# Antibody Fv variants against an ASCH domain-containing protein

Target, an ASCH domain-containing protein: MKYNMNLNNGPFKSIKNGTKVIELRLNDEKRKLLKVGDEIEFTNRDTNEKLLVDIINLYNYASFDELYKHFDKIEMGYTADEVADPKDMETYYSKEEQEKYGVLGIKIKVKSRR

Starting Fv, with the heavy chain (HC) and light chain (LC) each numbered sequentially: VH: QVQLQESGPGLVKPSETLSLTCTVSGFIDKFDRLHWVRQAPGKGLEWLGVISYDGITNYNTPFTSRLTISVDTSKNQFSLKLSSVTAADTAVYYCARSYDDDGYHWGQGTLVTVSS VL: EIVLTQSPDFQSVTPKEKVTITCRASQSIDMELHWYQQKPDQSPKLLIKHAIVLDSGIPSRFSGSGSGTDFTLTINSLEAEDAATYYCQQVAGTLDTFGQGTKLEIK

Folding the sequences together gives this model.
Amino acid sequence: MKYNMNLNNGPFKSIKNGTKVIELRLNDEKRKLLKVGDEIEFTNRDTNEKLLVDIINLYNYASFDELYKHFDKIEMGYTADEVADPKDMETYYSKEEQEKYGVLGIKIKVKSRR
Amino acid sequence: QVQLQESGPGLVKPSETLSLTCTVSGFIDKFDRLHWVRQAPGKGLEWLGVISYDGITNYNTPFTSRLTISVDTSKNQFSLKLSSVTAADTAVYYCARSYDDDGYHWGQGTLVTVSS
Amino acid sequence: EIVLTQSPDFQSVTPKEKVTITCRASQSIDMELHWYQQKPDQSPKLLIKHAIVLDSGIPSRFSGSGSGTDFTLTINSLEAEDAATYYCQQVAGTLDTFGQGTKLEIK
Repeated sequence: MKYNMNLNNGPFKSIKNGTKVIELRLNDEKRKLLKVGDEIEFTNRDTNEKLLVDIINLYNYASFDELYKHFDKIEMGYTADEVADPKDMETYYSKEEQEKYGVLGIKIKVKSRR
Repeated sequence: QVQLQESGPGLVKPSETLSLTCTVSGFIDKFDRLHWVRQAPGKGLEWLGVISYDGITNYNTPFTSRLTISVDTSKNQFSLKLSSVTAADTAVYYCARSYDDDGYHWGQGTLVTVSS
Repeated sequence: EIVLTQSPDFQSVTPKEKVTITCRASQSIDMELHWYQQKPDQSPKLLIKHAIVLDSGIPSRFSGSGSGTDFTLTINSLEAEDAATYYCQQVAGTLDTFGQGTKLEIK
């Protein structure tokens, strides 16, 4: 199964170069459709460039507070000089939404030979 | 709990430049997409353009020659300039914020009237 | 350019009836479609994101369905407060676009 998802230029480039391998989302009804072995085609929302990845694993947690304890910040798309703070995600996904749906770490692998 | 607020002149003369600023509560960060949308009286929503955190812009096709969107992350502000306005540019102007492809969080909107 | 066409443009409805609004995209947008409600003199309010996901705080009488090119917003038992204009929005490309709107009125 192939899914389409969108990214800003920064996160897109981090996935393309292989440093970001964990994409962060709510585990909402759209994300509950994802399965290990499926493909995601990311579209760069700024440039329209596309990138195909495989879903390697899916990690479900109650909140981003909990999720951030399980992954290195570089894997999540932070740079070495940034502080990885789960509150960064609350701007986009309220605590109420996180409690309602849970959160999802999507482990991906670029299909860069295509 | 309004997180975005538009500001600027409510009246602009024809042929001049419409200039608006949107102030975002909290921080503008690398996940933000910052939008301008307008609605002429009695009409539907018309998307104008977007700026990302790192300054990349995309404008709706009719506006590519007249529209400039800019961002100042140190002030948590982004702005709209629309040049050479006519009466057809009279509208409520909204700023909005989204995380990538998620839904918009909207400002309250500000009416701008283009009139002599 | 991705064009969204809503149907109907206008509908007059009796309370407690089921209301269906459709949105058709000119090309596949997968599930990258949002629905907004707008009441007079108010900002649009997000109802449904990603075609099917009910936004926080939205009553369960609202639901969304579809993928690809054909999408539906459903209000299962219309309430008087649901009188508003409804917009679909696509976010699949570098340019976002809105449908032309559907106005619901109460008989």

All structures here are computed, so every effect on binding is a prediction rather than a measurement.

## Loops around target Asn8, Arg45 and Tyr92

The first variant changes LC glycine 93 to lysine. The glycine backbone hydrogen-bonds to target Arg45. In this binder, the mutation is predicted to be neutral for binding. Lysine keeps that bond, which needs no side chain, and brings its charge near target Lys50 without apparent cost. The starting Fv remains the working design.

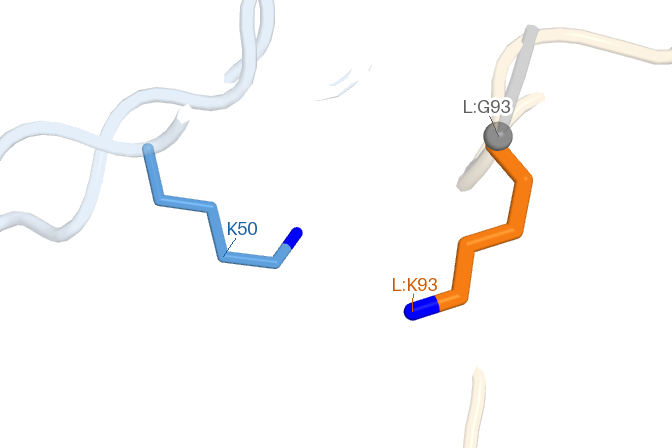
LC glycine 93 to lysine beside target Lys50, with the old residue in gray, the new in orange and the target in blue. Only one of the repeated predictions is pictured each time, with dashes for its possible hydrogen bonds; the text counts only contacts that most of the models share.

HC phenylalanine 31 to methionine replaces a ring lying against target Pro11 and Tyr92. Predicted engagement with the target intensifies, and the mutation enters the working design. Methionine retains the Pro11 contact and a backbone hydrogen bond to target Asn8 but leaves Tyr92. A flexible hydrophobic chain may fit more easily here than a rigid ring.

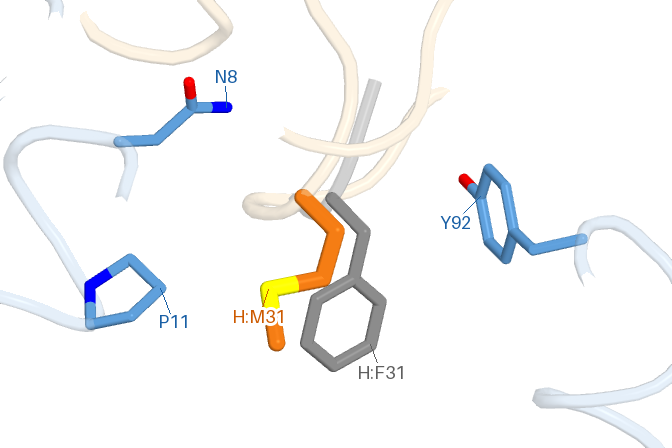
HC phenylalanine 31 to methionine, with target Asn8, Pro11 and Tyr92.

HC serine 52 to glutamate removes a hydroxyl at a position hydrogen-bonded to target Asp46. The prediction is that binding stays flat, and serine is retained. Glutamate rests against Asp46, where added contact may offset repulsion between the acids.

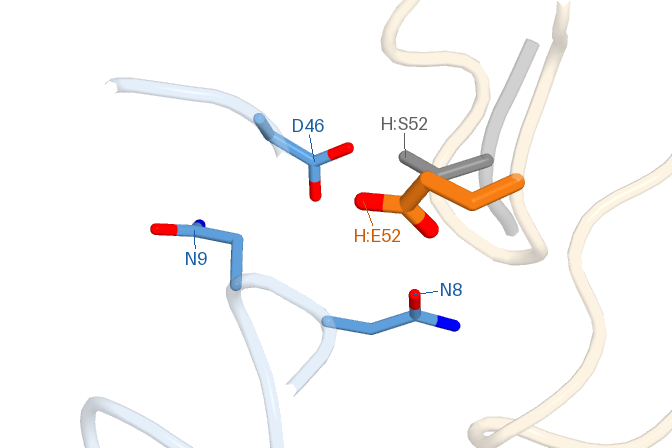
HC serine 52 to glutamate, with target Asn8, Asn9 and Asp46.

HC aspartate 102 to asparagine neutralizes a residue hydrogen-bonded to target Tyr93. Under this mutation, the interface is expected to become neither stronger nor weaker, and the working design stands. Asparagine only grazes target Tyr92 and Tyr93. Hydrogen bonds from HC Asp32 and Arg33 to target Asn8, and from HC Ser52 to target Asp46, also disappear, suggesting that they contribute little.

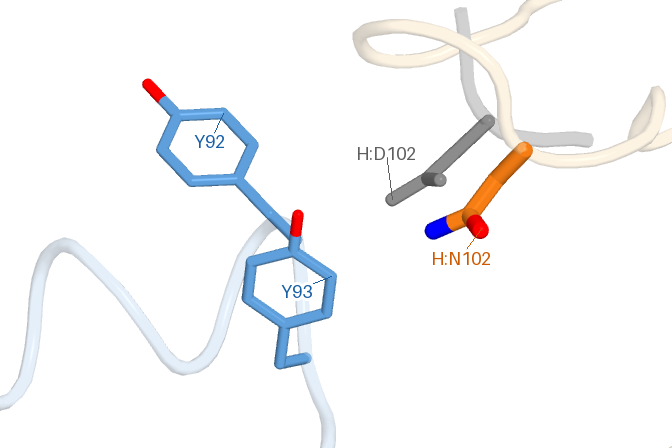
HC aspartate 102 to asparagine, with target Tyr92 and Tyr93.

HC aspartate 101 to asparagine alters a residue that hydrogen-bonds to the backbone and side chain of target Asn6 and forms a salt bridge with target Arg25. The variant shows poorer predicted binding and is set aside. Asparagine touches target Asn6 and Arg45 without those polar bonds, while HC Asp100 pairs with Arg25. The amide may be occupying this site without satisfying its own hydrogen-bonding groups.

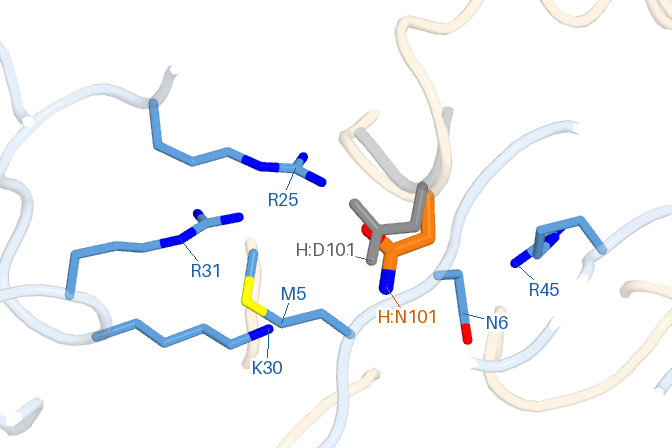
HC aspartate 101 to asparagine, with target Asn6, Arg25 and Arg45.

## CDR-H2 and the light-chain contacts

HC asparagine 58 to tyrosine is paired with LC aspartate 96 to glutamine. The asparagine bonds to the backbone of target Asp46, and the aspartate forms a salt bridge with target Arg45. Applied together, the mutations are predicted to be detrimental to binding, and neither is kept. Tyrosine lies along Arg45 and bonds to its backbone, while glutamine makes no lasting contact. The lost salt bridge is a plausible cause, though neither mutation is tested alone.

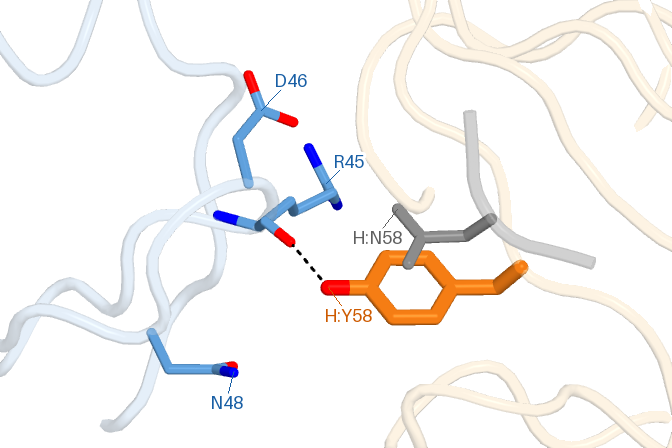
HC asparagine 58 to tyrosine, with target Arg45, Asp46 and Asn48.

LC isoleucine 52 to arginine replaces a branched side chain resting on target Glu29. Modelled engagement fades sharply, so isoleucine stays. Despite its complementary charge, arginine scarcely reaches Glu29 and forms no salt bridge. A long, charged residue may disturb how CDR-L2 sits, but the contacts do not explain so large a loss.

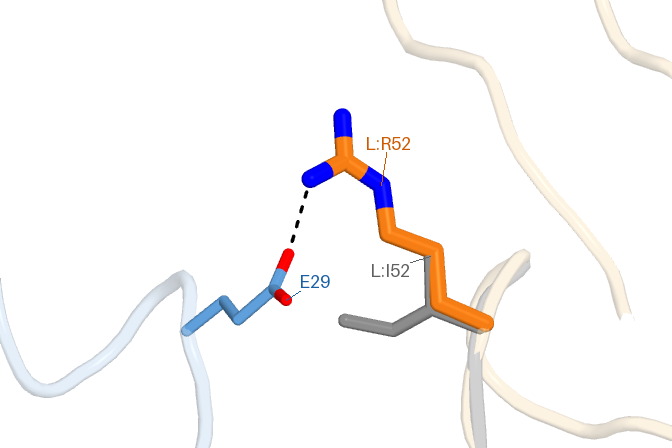
LC isoleucine 52 to arginine near target Glu29, with the old binder superimposed on the new pose.

HC arginine 97 to asparagine accompanies LC threonine 94 to methionine. The arginine brushes target Thr91 and Tyr92, and the threonine contacts target Asp46 and Asn48. The computed call is that binding is flat, and both are left behind. Methionine spreads across target Arg45 through Asn48, whereas asparagine has no stable contact and HC Asn58 loses its bond to Asp46. Gains and losses may cancel.

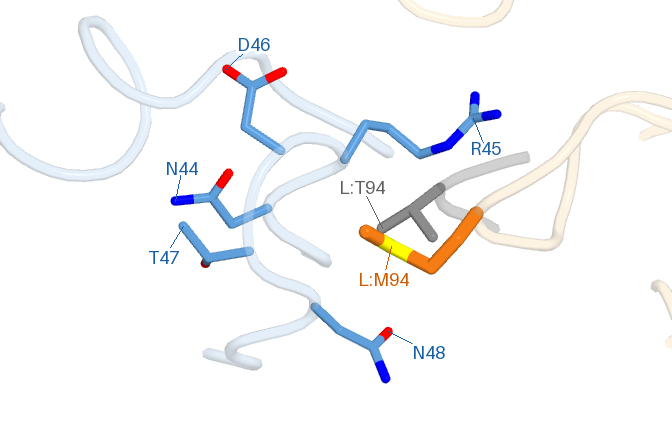
LC threonine 94 to methionine, with target Asn44 through Asn48.

HC serine 52 to histidine is combined with LC lysine 49 to phenylalanine. The serine hydrogen-bonds to target Asp46, and the lysine, a framework residue, pairs with target Glu97. Under these mutations, the interface is predicted to become much weaker, and the pair is dropped. Histidine leans on target Asn8, while phenylalanine only skims target Leu26, Asp28 and Glu97. Since HC position 52 tolerates glutamate, suspicion falls on trading a salt bridge for a nonpolar ring among acids, although histidine may contribute.

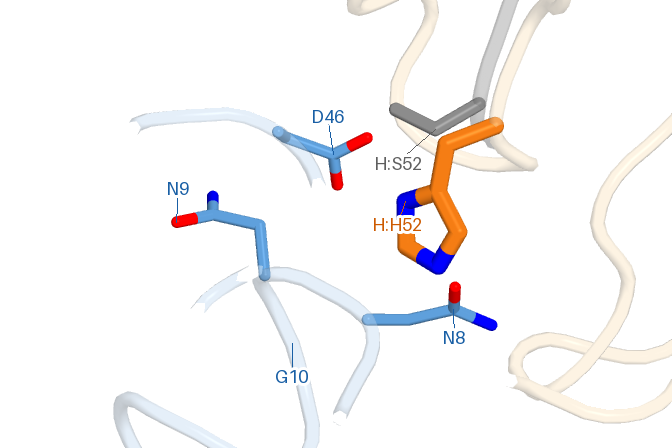
HC serine 52 to histidine, with target Asn8, Asn9, Gly10 and Asp46.

## CDR-H3 and the surrounding loops

HC aspartate 100 to tyrosine comes with LC isoleucine 52 to valine. The aspartate hydrogen-bonds with target Asn8 and Arg45 but sits near the like charge of target Glu23, and the isoleucine contacts target Glu29. The variant shows unchanged predicted binding and is not adopted. Tyrosine nestles against target Asn6, Leu7, Asn8, Pro11 and Arg25 without the old hydrogen bonds, while valine largely withdraws from Glu29. The new packing may only balance these losses.

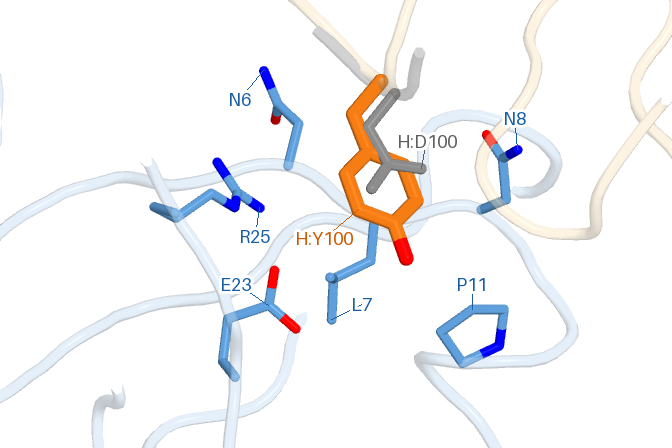
HC aspartate 100 to tyrosine, with target Asn6 through Asn8, Pro11, Glu23 and Arg25.

LC isoleucine 52 to valine is next paired with LC leucine 54 to asparagine. The isoleucine rests on target Glu29, and the leucine backbone bonds to target Tyr101. This combination is predicted to be detrimental to binding and is discarded. Both replacements make only glancing contact, and the Tyr101 bond is lost. CDR-L2 may loosen, though the share of each mutation is unresolved.

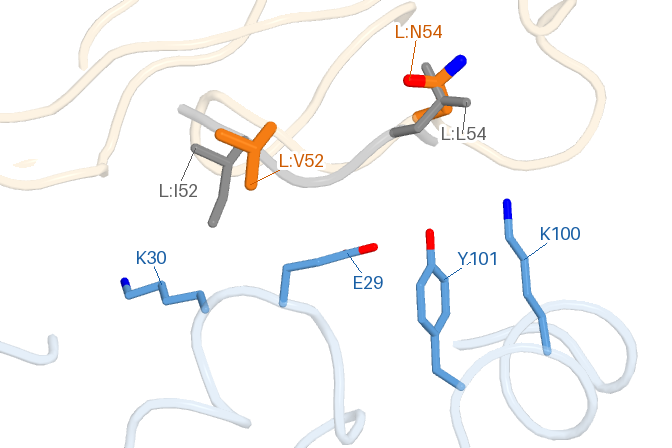
LC isoleucine 52 to valine and leucine 54 to asparagine, with target Glu29, Lys30, Lys100 and Tyr101.

HC aspartate 101 to glutamate lengthens the acid that engages target Asn6 and Arg25. Engagement is expected to fade, so aspartate remains. Glutamate forms salt bridges with target Arg25, Lys30 and Arg31 and still bonds to the Asn6 backbone, but no longer to its side chain. Fit appears to matter more here than additional charge pairing.

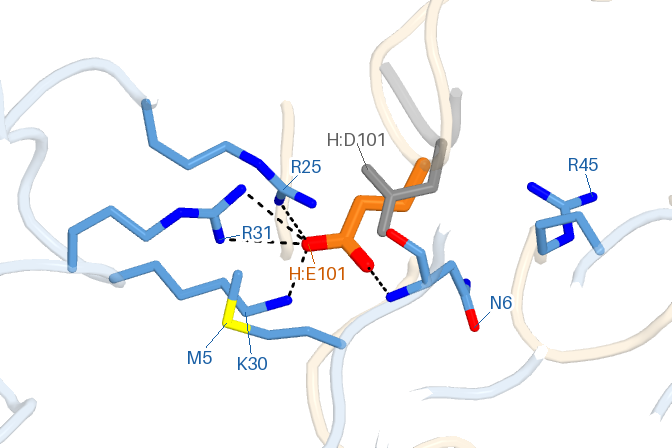
HC aspartate 101 to glutamate, with target Asn6, Arg25, Lys30 and Arg31.

HC aspartate 54 to glutamate is tested with HC aspartate 101 to alanine. The former aspartate bonds to target Asn9, the latter to target Asn6 and Arg25. The prediction here is flat binding, and the working design is unchanged. Glutamate keeps the Asn9 bond, alanine touches target Asn6 and Arg45, and HC Asp100 picks up Arg25 and the backbone of target Leu7. A small residue may be easier to accommodate at HC position 101 than a mismatched polar one, although compensation by HC Glu54 cannot be excluded.

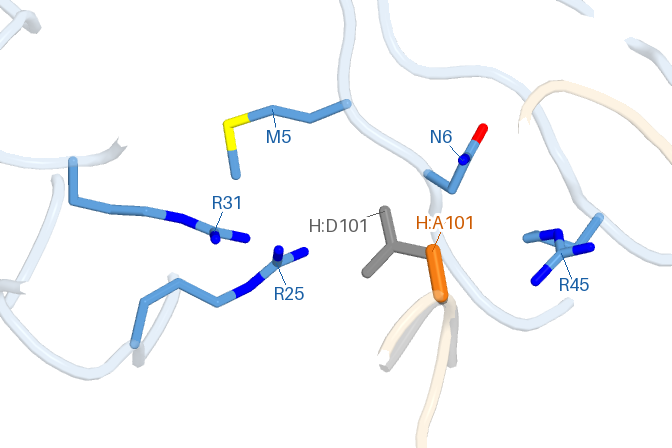
HC aspartate 101 to alanine, with target Asn6, Arg25 and Arg45.

HC aspartate 54 to glutamate is then joined by HC tyrosine 99 to histidine. The aspartate bonds to target Asn9, and the tyrosine lies against target Met89, Tyr92 and Tyr93. The variant shows unchanged computed binding and is not carried forward. Glutamate preserves the Asn9 bond, while histidine contacts target Thr91 and Tyr92 and bonds to the Thr91 backbone, perhaps making up for lost hydrophobic contact.

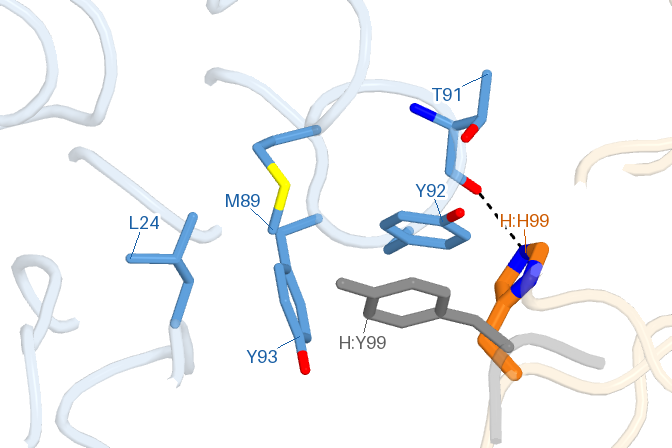
HC tyrosine 99 to histidine, with target Met89, Thr91, Tyr92 and Tyr93.

HC aspartate 100 to histidine is paired with LC glutamate 32 to aspartate. The HC residue bonds with target Asn8 and Arg45 near target Glu23, and the LC residue pairs with target Lys30. Applied together, the mutations are predicted to be beneficial for binding, and both join the working design. Histidine fits against target Leu7, Asn8, Pro11 and Arg25 and, unlike tyrosine, preserves the hydrogen bonds. LC Asp32 holds Lys30 and adds a bond to target Asn6, while HC Asp101 gains a salt bridge to target Arg31. Relieved repulsion and a fuller polar network may both help, but neither mutation can be credited alone.

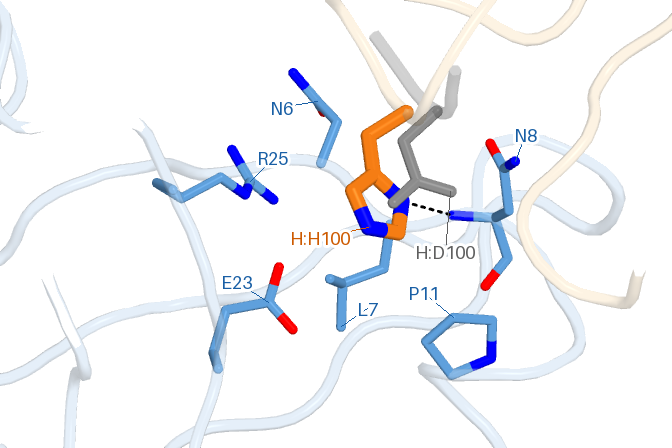
HC aspartate 100 to histidine, with target Leu7, Asn8, Pro11, Glu23 and Arg25.

HC aspartate 29 to isoleucine is combined with HC aspartate 54 to glutamate. HC Asp29 hydrogen-bonds to target Tyr92, and HC Asp54 now engages target Asn9 and Lys13. Under these mutations, the interface is expected to become stronger, and both are kept. Isoleucine settles against target Asp88 and Tyr92, and HC Arg97 gains hydrogen bonds to target Thr91. Glutamate trades Asn9 and Lys13 for the backbone of target Gly10. Because this glutamate also appears in neutral variants, hydrophobic contact by isoleucine is a plausible but unisolated cause.

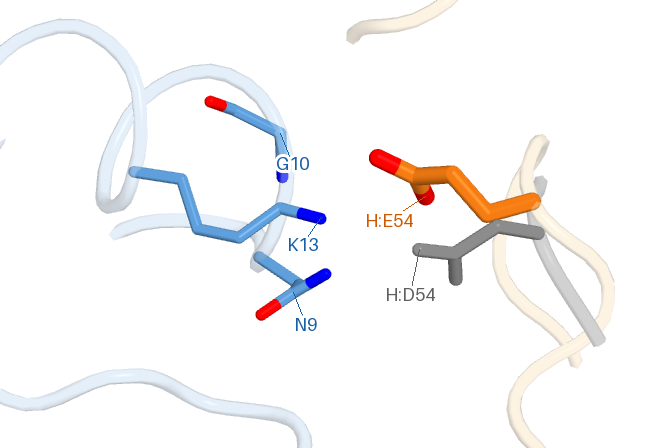
HC aspartate 54 to glutamate, with target Asn9, Gly10 and Lys13.

## The whole interface

The best design carries HC Ile29, Met31, Glu54 and His100 together with LC Asp32. It is predicted to bind far better than the starting Fv, and its interface is modelled with confidence.

Its sequence: VH: QVQLQESGPGLVKPSETLSLTCTVSGFIIKMDRLHWVRQAPGKGLEWLGVISYEGITNYNTPFTSRLTISVDTSKNQFSLKLSSVTAADTAVYYCARSYHDDGYHWGQGTLVTVSS VL: EIVLTQSPDFQSVTPKEKVTITCRASQSIDMDLHWYQQKPDQSPKLLIKHAIVLDSGIPSRFSGSGSGTDFTLTINSLEAEDAATYYCQQVAGTLDTFGQGTKLEIK

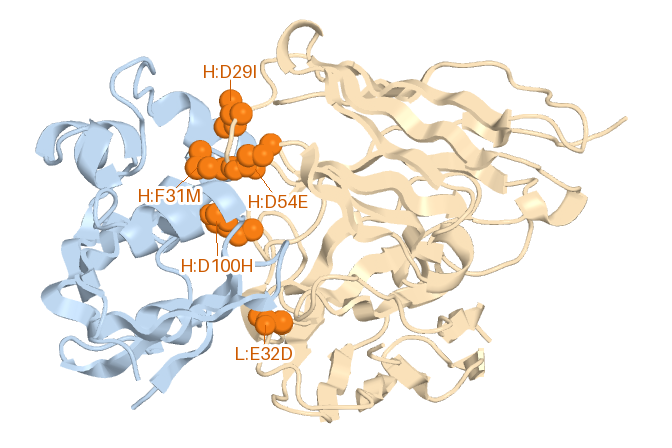
The final complex, with the target in pale blue, the binder in pale orange and side chains that differ from the start as orange spheres.

The predictions favor aliphatic or flexible hydrophobic side chains at HC positions 29 and 31, which in the final model join HC Tyr99 around target Tyr92. At HC position 100, they favor a compact ring that contacts target Leu7 and Pro11 while preserving backbone hydrogen bonds. Short acids at HC 101 and LC 32 suit target Asn6 and the basic residues nearby. Of the retained mutations, only HC Met31 is supported by a single-mutation variant.

The predictions also favor keeping the salt bridges from LC Lys49 to target Glu97 and from LC Asp96 to target Arg45, along with aliphatic residues at LC 52 and 54. They argue against arginine at LC 52, asparagine or glutamate at HC 101, and the pairing of LC Phe49 with HC His52. On this target, an opposite charge nearby is not sufficient reason for a mutation, because side-chain length and hydrogen-bond geometry appear to matter as much.